A tryptophan sat in the middle of this site, on a strand flanked by a proline-rich loop and a helix. It belonged to our target, a DUF4136 domain-containing protein from Granulicella, and facing it was a helical minibinder of 68 residues.

The target: MKQLRLFLLLSLALLPGALQAQQLPGKAPFPTPLVAGKKVFVSNAGADSGLFPHPFSGDTARAYNELYAALASDKTFSLTSSPAEADLVFEIQLMAPKGPAFGDNQGAKVKGAADPLPMFRLVVYDRPTHYILWTFTESVDVAYLQKTHDRNFDDGIAALVNDLKTVVTPAP

The starting binder: MTLAEFIRRAYRRKLRRVKTPEEARAFLERQMERGDFNSPSFRHFLEEVLGLSLEEFEEEFVEIVMSQ

In silico complex, binder last:
């Protein structure tokens, strides 16, 4: 009788905890990869040279130069010219449009959409461990006029910077 | 910030074109191929803190995206 009552009391005490344990996983605190005040090294992974000078003016360093200038003017991140001093690496790449994935040559579609537009890829690495923490991608719309292509390029870089800032958590 | 808040912020503009659960799954798969949600720290969070399999996380991602 005492063992049955103790079991029932333990079961009753667990009910509030069980209800709390059923909270949606999306409400759990997330250890975000981006914290303000970390030192950042910006790395140039290059650009597809076939995208210059058409549709975009400049050269394969343009994405790197524009991203660096935008981040340097923004107080959210502290840039360093020394990779060894960095906490994070922001690696920028401009990729040419892609067709369907290789390995399915009978017109079958790869799960997920192809990349029909030029695309920036910004990879955030943890510098000490070299593993990828997060990625950001921004497609660049194709237009008719050179000036419009170049504006869309600049808007893509600005969008990447906004993406970073939207998910940054304050420094402790 | 919560997991749901992070997902909605990180993908805010890209999720506007996602209208169905099938599109949400395809979007997640594409982002994971690019490196998202693949860090050892995320896998620890998923498995040890949330107690979820990858398949269960996929369903949670769909729920987060479709409820915005």
């Amino acid at each position: 009788m005492k063992q049955l009552r103790l079991f029932l009391l333990l079961s009753l005490a667990l009910l509030p905890g069980a209800l709390q344990a059923q909270q949606l996983p999306g409400k759990a605190p997330f250890p975000t990869p981006l914290v303000a005040g970390k030192k950042v090294f910006v790395s140039n992974a290059g650009a597809d040279s076939g995208l210059f000078p058409h549709p975009f003016s400049g050269d394969t360093a343009r994405a790197y130069n524009e991203l660096y200038a935008a981040l340097a003017s923004d107080k959210t991140f502290s840039l360093t010219s020394s990779p060894a001093e960095a906490d994070l690496v922001f690696e920028i790449q401009l990729m040419a449009p892609k067709g369907p994935a290789f390995g399915d040559n009978q017109g079958a579609k790869v799960k997920g959409a192809a990349d029909p537009l030029p695309m920036f890829r910004l990879v955030v690495y943890d510098r000490p461990t070299h593993y990828i923490l997060w990625t950001f991608t921004e497609s660049v719309d194709v237009a008719y006029l050179q000036k419009t292509h170049d504006r869309n390029f600049d808007d893509g870089i600005a969008a990447l910077v906004n993406d970073l800032k939207t998910v940054v958590t304050p420094a402790p | 910030m919560t997991l749901a808040e992070f997902i909605r912020r990180a993908y805010r503009r890209k999720l506007r074109r996602v209208k169905t659960p099938e599109e949400a799954r395809a979007f997640l798969e594409r982002q994971m191929e690019r490196g998202d949600f693949n860090s050892p720290s995320f896998r620890h969070f998923l498995e040890e803190v949330l107690g979820l399999s990858l398949e269960e996380f996929e369903e949670e991602f769909v729920e987060i995206v479709m409820s915005q």

All structures and outcomes here were computed, with each effect judged by comparing predicted interfaces, and nothing was measured. Each candidate was built from the best design so far and compared with it.

## Candidate 1: R34->Y/F42->E

Binder R34 formed a salt bridge with target D115, lay against M119 and T137, and hydrogen-bonded through its backbone to R121. Binder F42 rested on target F30. Swapping both brought a predicted loss, with no reliable binding arrangement. Removing a charge pair and putting a carboxylate beside an aromatic ring could each have hurt.

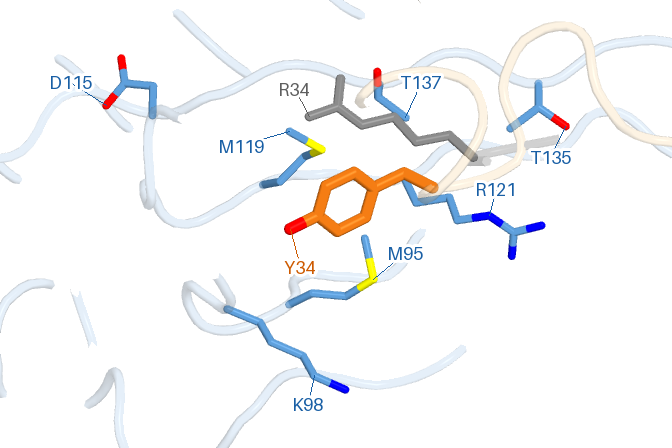
R34->Y near target D115, M119 and T137, with the old side chain gray, the new one orange and target residues blue. Here and below, any dashes link polar atoms that lie close in one sampled model; the text follows the consensus of the predictions, so the two can differ.

## Candidate 2: Y11->L/I64->E

Y11, on the binder's first helix, leaned on the target tryptophan, W134, while I64 only grazed target G26. The predicted loss was large, and the binder's placement became uncertain. Leucine may have been a poor substitute for a ring, though the new charge could also have mattered.

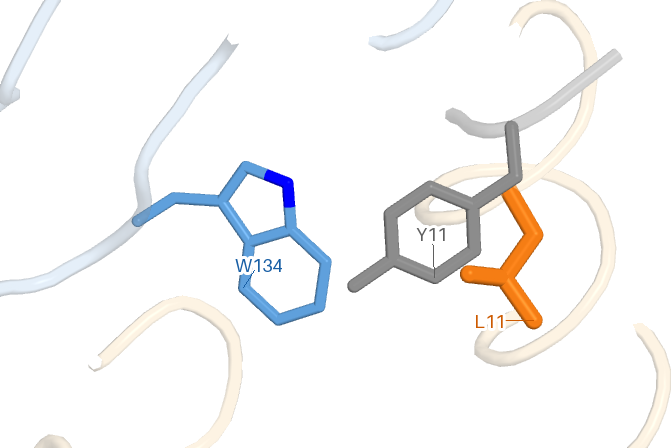
Y11->L beside target W134, overlaid on the earlier pose.

## Candidate 3: Q31->N/F42->M

Binder Q31 brushed target T137, and F42 sat against target F30. This pair gave a predicted loss and no dependable complex. Methionine kept the hydrophobic character but lacked a flat face, a possible cause that could not be separated from the shortening of Q31.

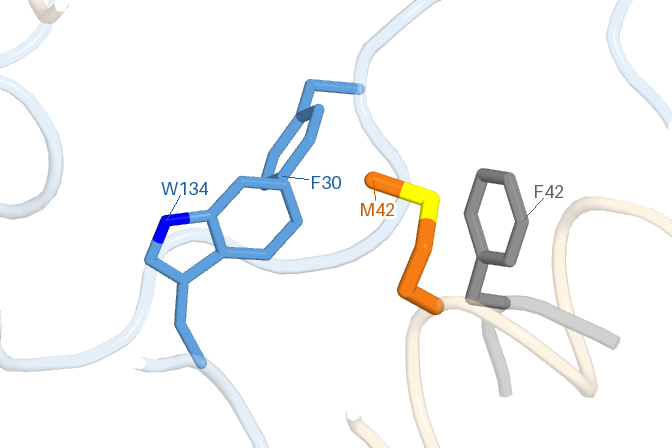
F42->M with target F30 and W134.

## Candidate 4: F37->E/S39->L

Both positions lay in one binder loop, F37 against target W134 and S39 just reaching I132 and L133. A large predicted loss followed, leaving the docking unresolved. Glutamate probably suited the tryptophan's surface poorly, and leucine may have crowded the loop.

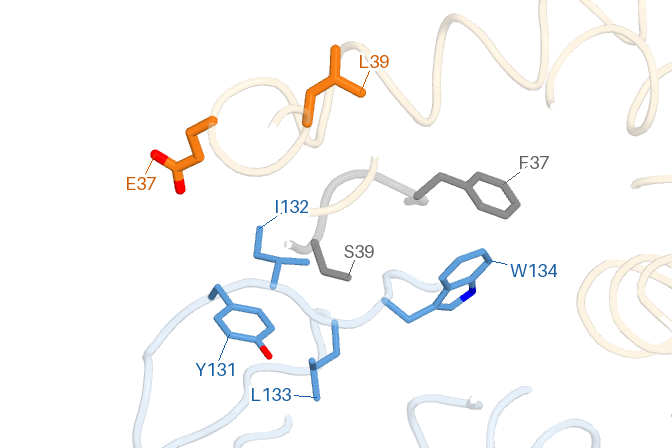
F37->E/S39->L near target I132, L133 and W134, overlaid on the earlier pose.

## Candidate 5: R12->G/R30->L

These binder arginines had only glancing contacts, R12 with target N162 and R30 with A114. Replacing them produced a large predicted loss and no trustworthy pose. The contacts did not explain it, although glycine might have destabilized the first helix.

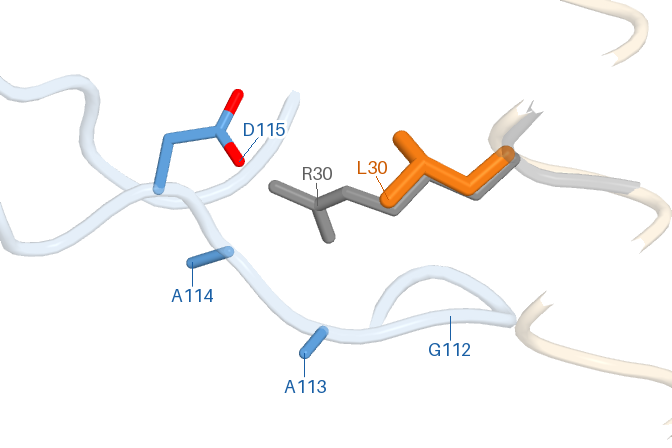
R30->L near target A114 and D115, overlaid on the earlier pose.

## Candidate 6: Y11->R

This swap changed only the binder tyrosine lying against target W134. It caused a large predicted loss, with no convincing placement. Arginine can stack on tryptophan, but a flexible, charged chain apparently could not replace the ring here.

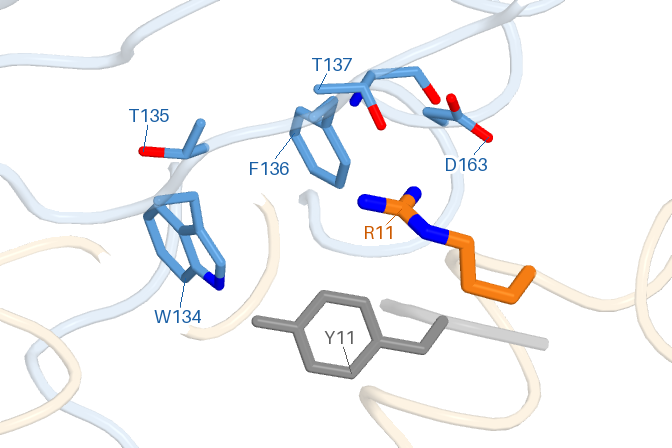
Y11->R with target W134, F136 and D163.

## Candidate 7: T2->I/E29->K

Binder T2 hydrogen-bonded to the backbone of target G26 and touched K27, whereas E29 had no lasting partner. The result was a large predicted loss and an ill-defined complex. Isoleucine lacks threonine's hydroxyl, which may have been the trouble, but the charge reversal came with it. The starting binder was still the best design so far.

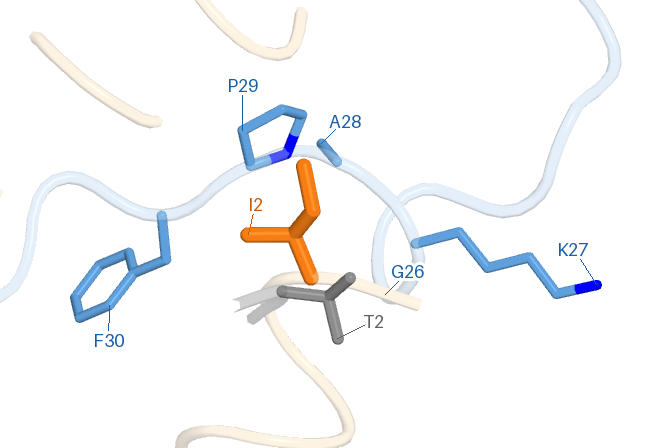
T2->I beside target G26 and K27, overlaid on the earlier pose.

## Candidate 8: P40->S/S41->Y

At the start of the binder's third helix, P40 rested on target Y131 and S41 barely reached it. Together, the swaps gave a predicted gain and were carried forward.

S40 kept the Y131 contact, and both positions formed backbone hydrogen bonds with target I132. Y41 nestled against target F30, T32, P33 and L133 and hydrogen-bonded to the backbones of P31 and T32. Elsewhere, binder Y11 gained a hydrogen bond to W134, S39 one to the L133 backbone, and K14 a salt bridge with E138, while D36 lost a hydrogen bond to T135.

Removing proline freed a backbone NH, and tyrosine appeared to fill the space between the target's loop and strand. Either or both could have driven the gain.

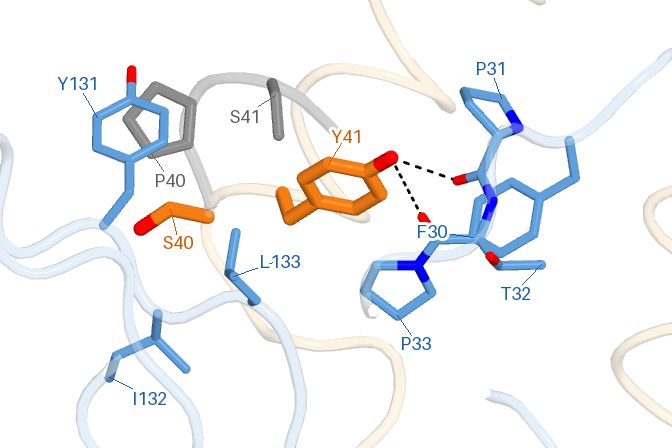
P40->S/S41->Y among target F30, P31, P33, Y131, I132 and L133.

## Candidate 9: A10->L

Binder A10 was now only skimming target T166 and V167. Leucine delivered a predicted gain and joined the best design so far. It reached target W134, F136, D163 and V167, spanning strand and helix. Filling this largely hydrophobic hollow presumably outweighed the loss of binder R9's hydrogen bond to the T166 backbone.

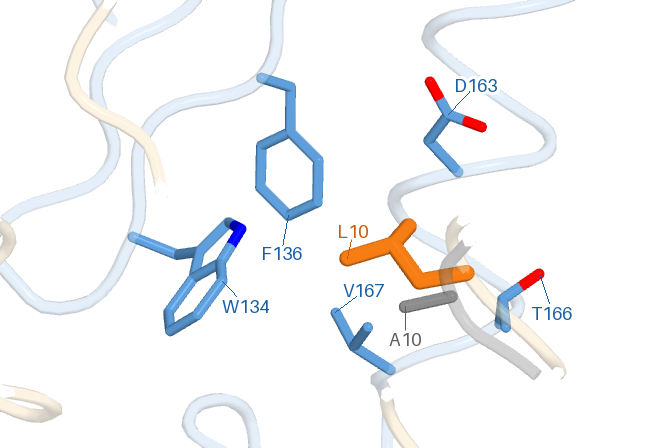
A10->L among target W134, F136, D163 and V167.

## Candidate 10: F6->K

Binder F6 was surrounded by target F30, P33, W134 and V167. With lysine came a large predicted loss, and the binder no longer docked convincingly. All four neighbours were hydrophobic, so a charge probably found nothing to compensate for its burial.

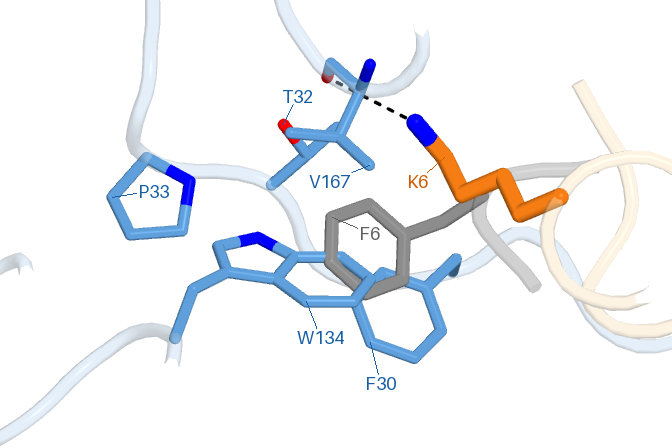
F6->K among target F30, P33, W134 and V167.

## Candidate 11: E29->R

E29, on the binder's second helix, had no persistent target contact. The prediction was essentially unchanged, and the swap was not kept. Arginine found no regular partner either. This tolerance of positive charge hinted, without proving it, that T2->I had been the costlier part of candidate 7.

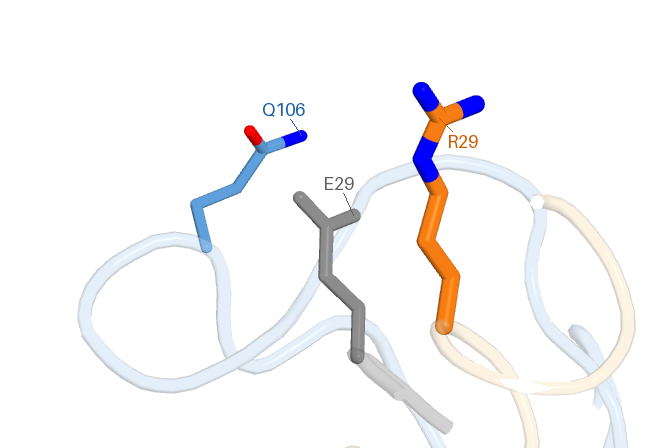
E29->R with target Q106.

## Candidate 12: G35->I/L52->M

In two binder loops, G35 lightly touched target T135 and L52 lay on P25. The candidate suffered a large predicted loss and had no reliable pose. Glycine permits turns that branched isoleucine resists, so loop strain was plausible, though methionine's share remained unknown.

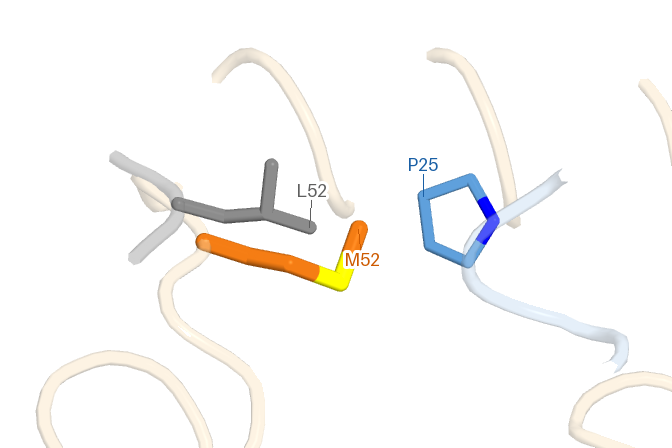
L52->M beside target P25, overlaid on the earlier pose.

## Candidate 13: H44->D/F45->Y

On the binder's third helix, H44 grazed target Y131 and F45 covered F30 and P31. These swaps yielded a predicted gain, and both were kept.

D44 lay against Y131 and hydrogen-bonded to it. Y45 retained the ring contacts, added target P29 and hydrogen-bonded to its backbone. Binder S40 also gained a hydrogen bond to the I132 backbone, and L50 met target P25. The likely benefit was polar anchoring without sacrificing aromatic packing, though neither swap was tested alone.

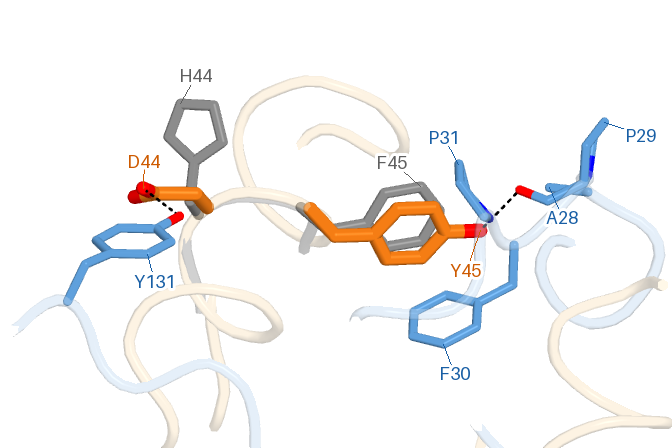
H44->D/F45->Y with target P29, F30, P31 and Y131.

## Candidate 14: M1->R/I64->K

Binder M1 shared a backbone hydrogen bond with target F30, and I64 now rested on G26. Here the predicted loss was large and the docking uncertain. Arginine could in principle have kept the backbone bond, so lost hydrophobic contact or added positive charge near target K27 seemed likelier causes.

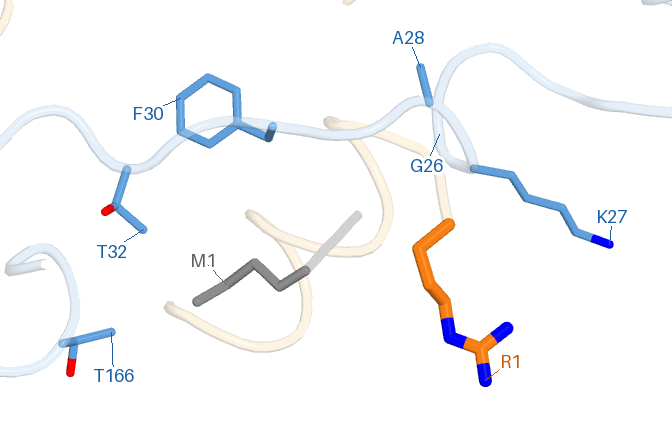
M1->R near target K27, F30 and T32, overlaid on the earlier pose.

## Candidate 15: Y11->T

By this point, binder Y11 was hydrogen-bonded to target W134. Threonine registered a predicted loss. It made no consistent target contact, and the binder also lost one S40 hydrogen bond to I132, D44's packing on Y131 and Y45's on P29. A hydroxyl on so short a side chain apparently could not reach. Considering the leucine and arginine variants too, the position seemed to favor tyrosine's long, rigid shape.

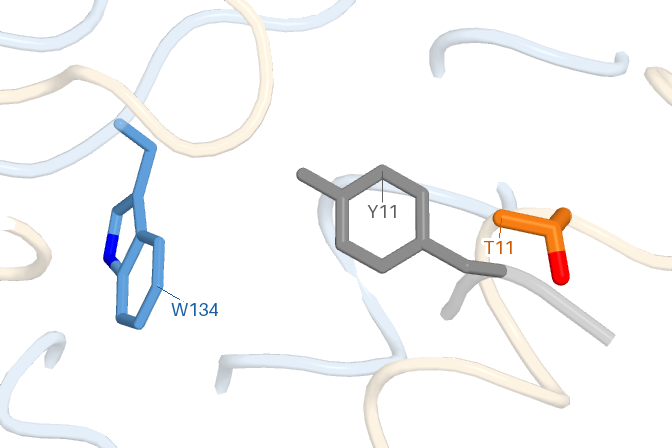
Y11->T beside target W134.

## Candidate 16: Y45->P

Binder Y45 lay across target P29, F30 and P31, hydrogen-bonding to the P29 backbone. Proline led to a large predicted loss, without a credible complex. It removed both ring and hydroxyl, and probably distorted the third helix too.

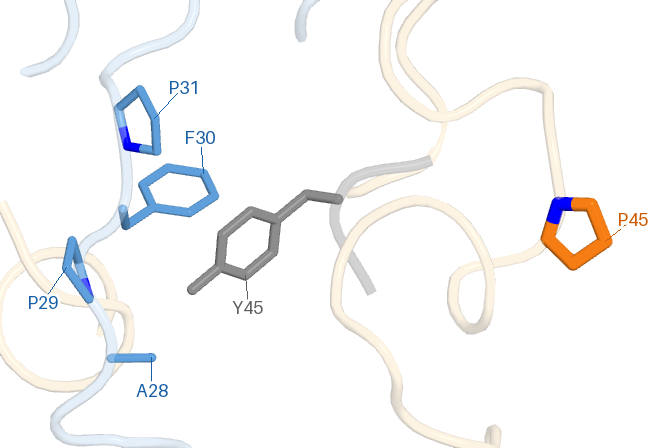
Y45->P near target P29, F30 and P31, overlaid on the earlier pose.

## Candidate 17: Y11->R/K14->E

Binder Y11 hydrogen-bonded to target W134, while K14 bonded to the T137 backbone and paired with E138. Changing both meant a large predicted loss and no settled placement. Y11->R had already been costly alone, so any further harm from setting glutamate opposite E138 was plausible but unproven.

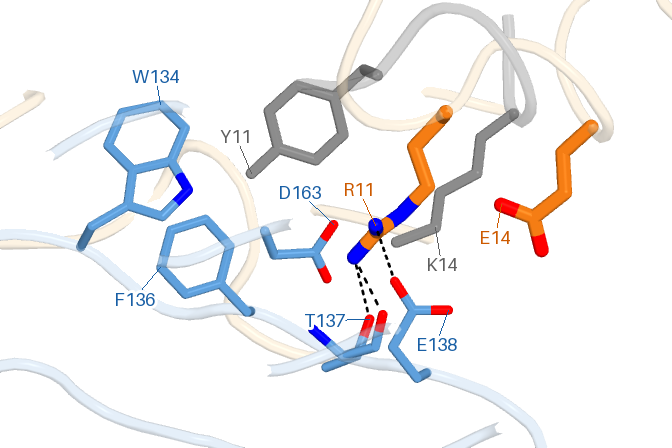
Y11->R/K14->E with target W134, T137 and E138.

## Candidate 18: F42->V/E63->M

Binder F42 now touched both target F30 and W134, and E63 had no stable contact. The outcome was a large predicted loss, with the pose in doubt. Valine was probably too short to bridge the two rings. All three replacements of F42 accompanied losses, although each came with a second swap.

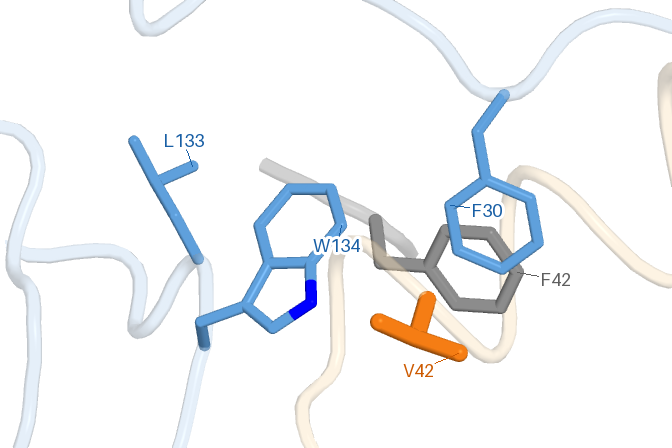
F42->V with target F30, L133 and W134.

## The design and its target

The best design overall was candidate 13, carrying A10->L/P40->S/S41->Y/H44->D/F45->Y. It showed a large predicted gain over the start and a confidently modelled interface.

Its sequence: MTLAEFIRRLYRRKLRRVKTPEEARAFLERQMERGDFNSSYFRDYLEEVLGLSLEEFEEEFVEIVMSQ

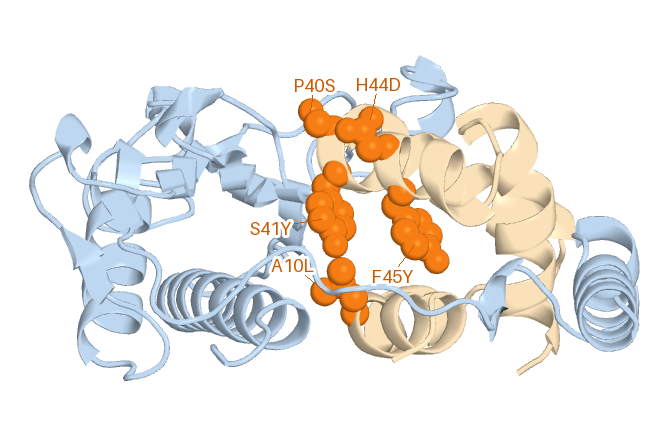
The whole final complex, with the target pale blue, the binder pale orange and side chains that differ from the start as orange spheres.

The predictions favored hydrophobic cover for target W134 and F30. Single swaps supported phenylalanine at binder position 6, leucine at 10 and tyrosine at 11, while paired swaps suggested keeping the rings at 37 and 42. Along the target's proline-rich loop, the favored design placed tyrosines at 41 and 45, combining packing with hydrogen bonds to the backbone. Serine at 40 and aspartate at 44 engaged target I132 and Y131.

Around this core, the modelled interface set binder R13 and K14 against target E138, R34 against D115, and the first four binder residues along the backbone from G26 to F30, although none of these was tested alone. The predictions argued against charges in the hydrophobic core, shortening its aromatic side chains, proline at 45 and, more tentatively, glycine at 12 or a branched residue at 35.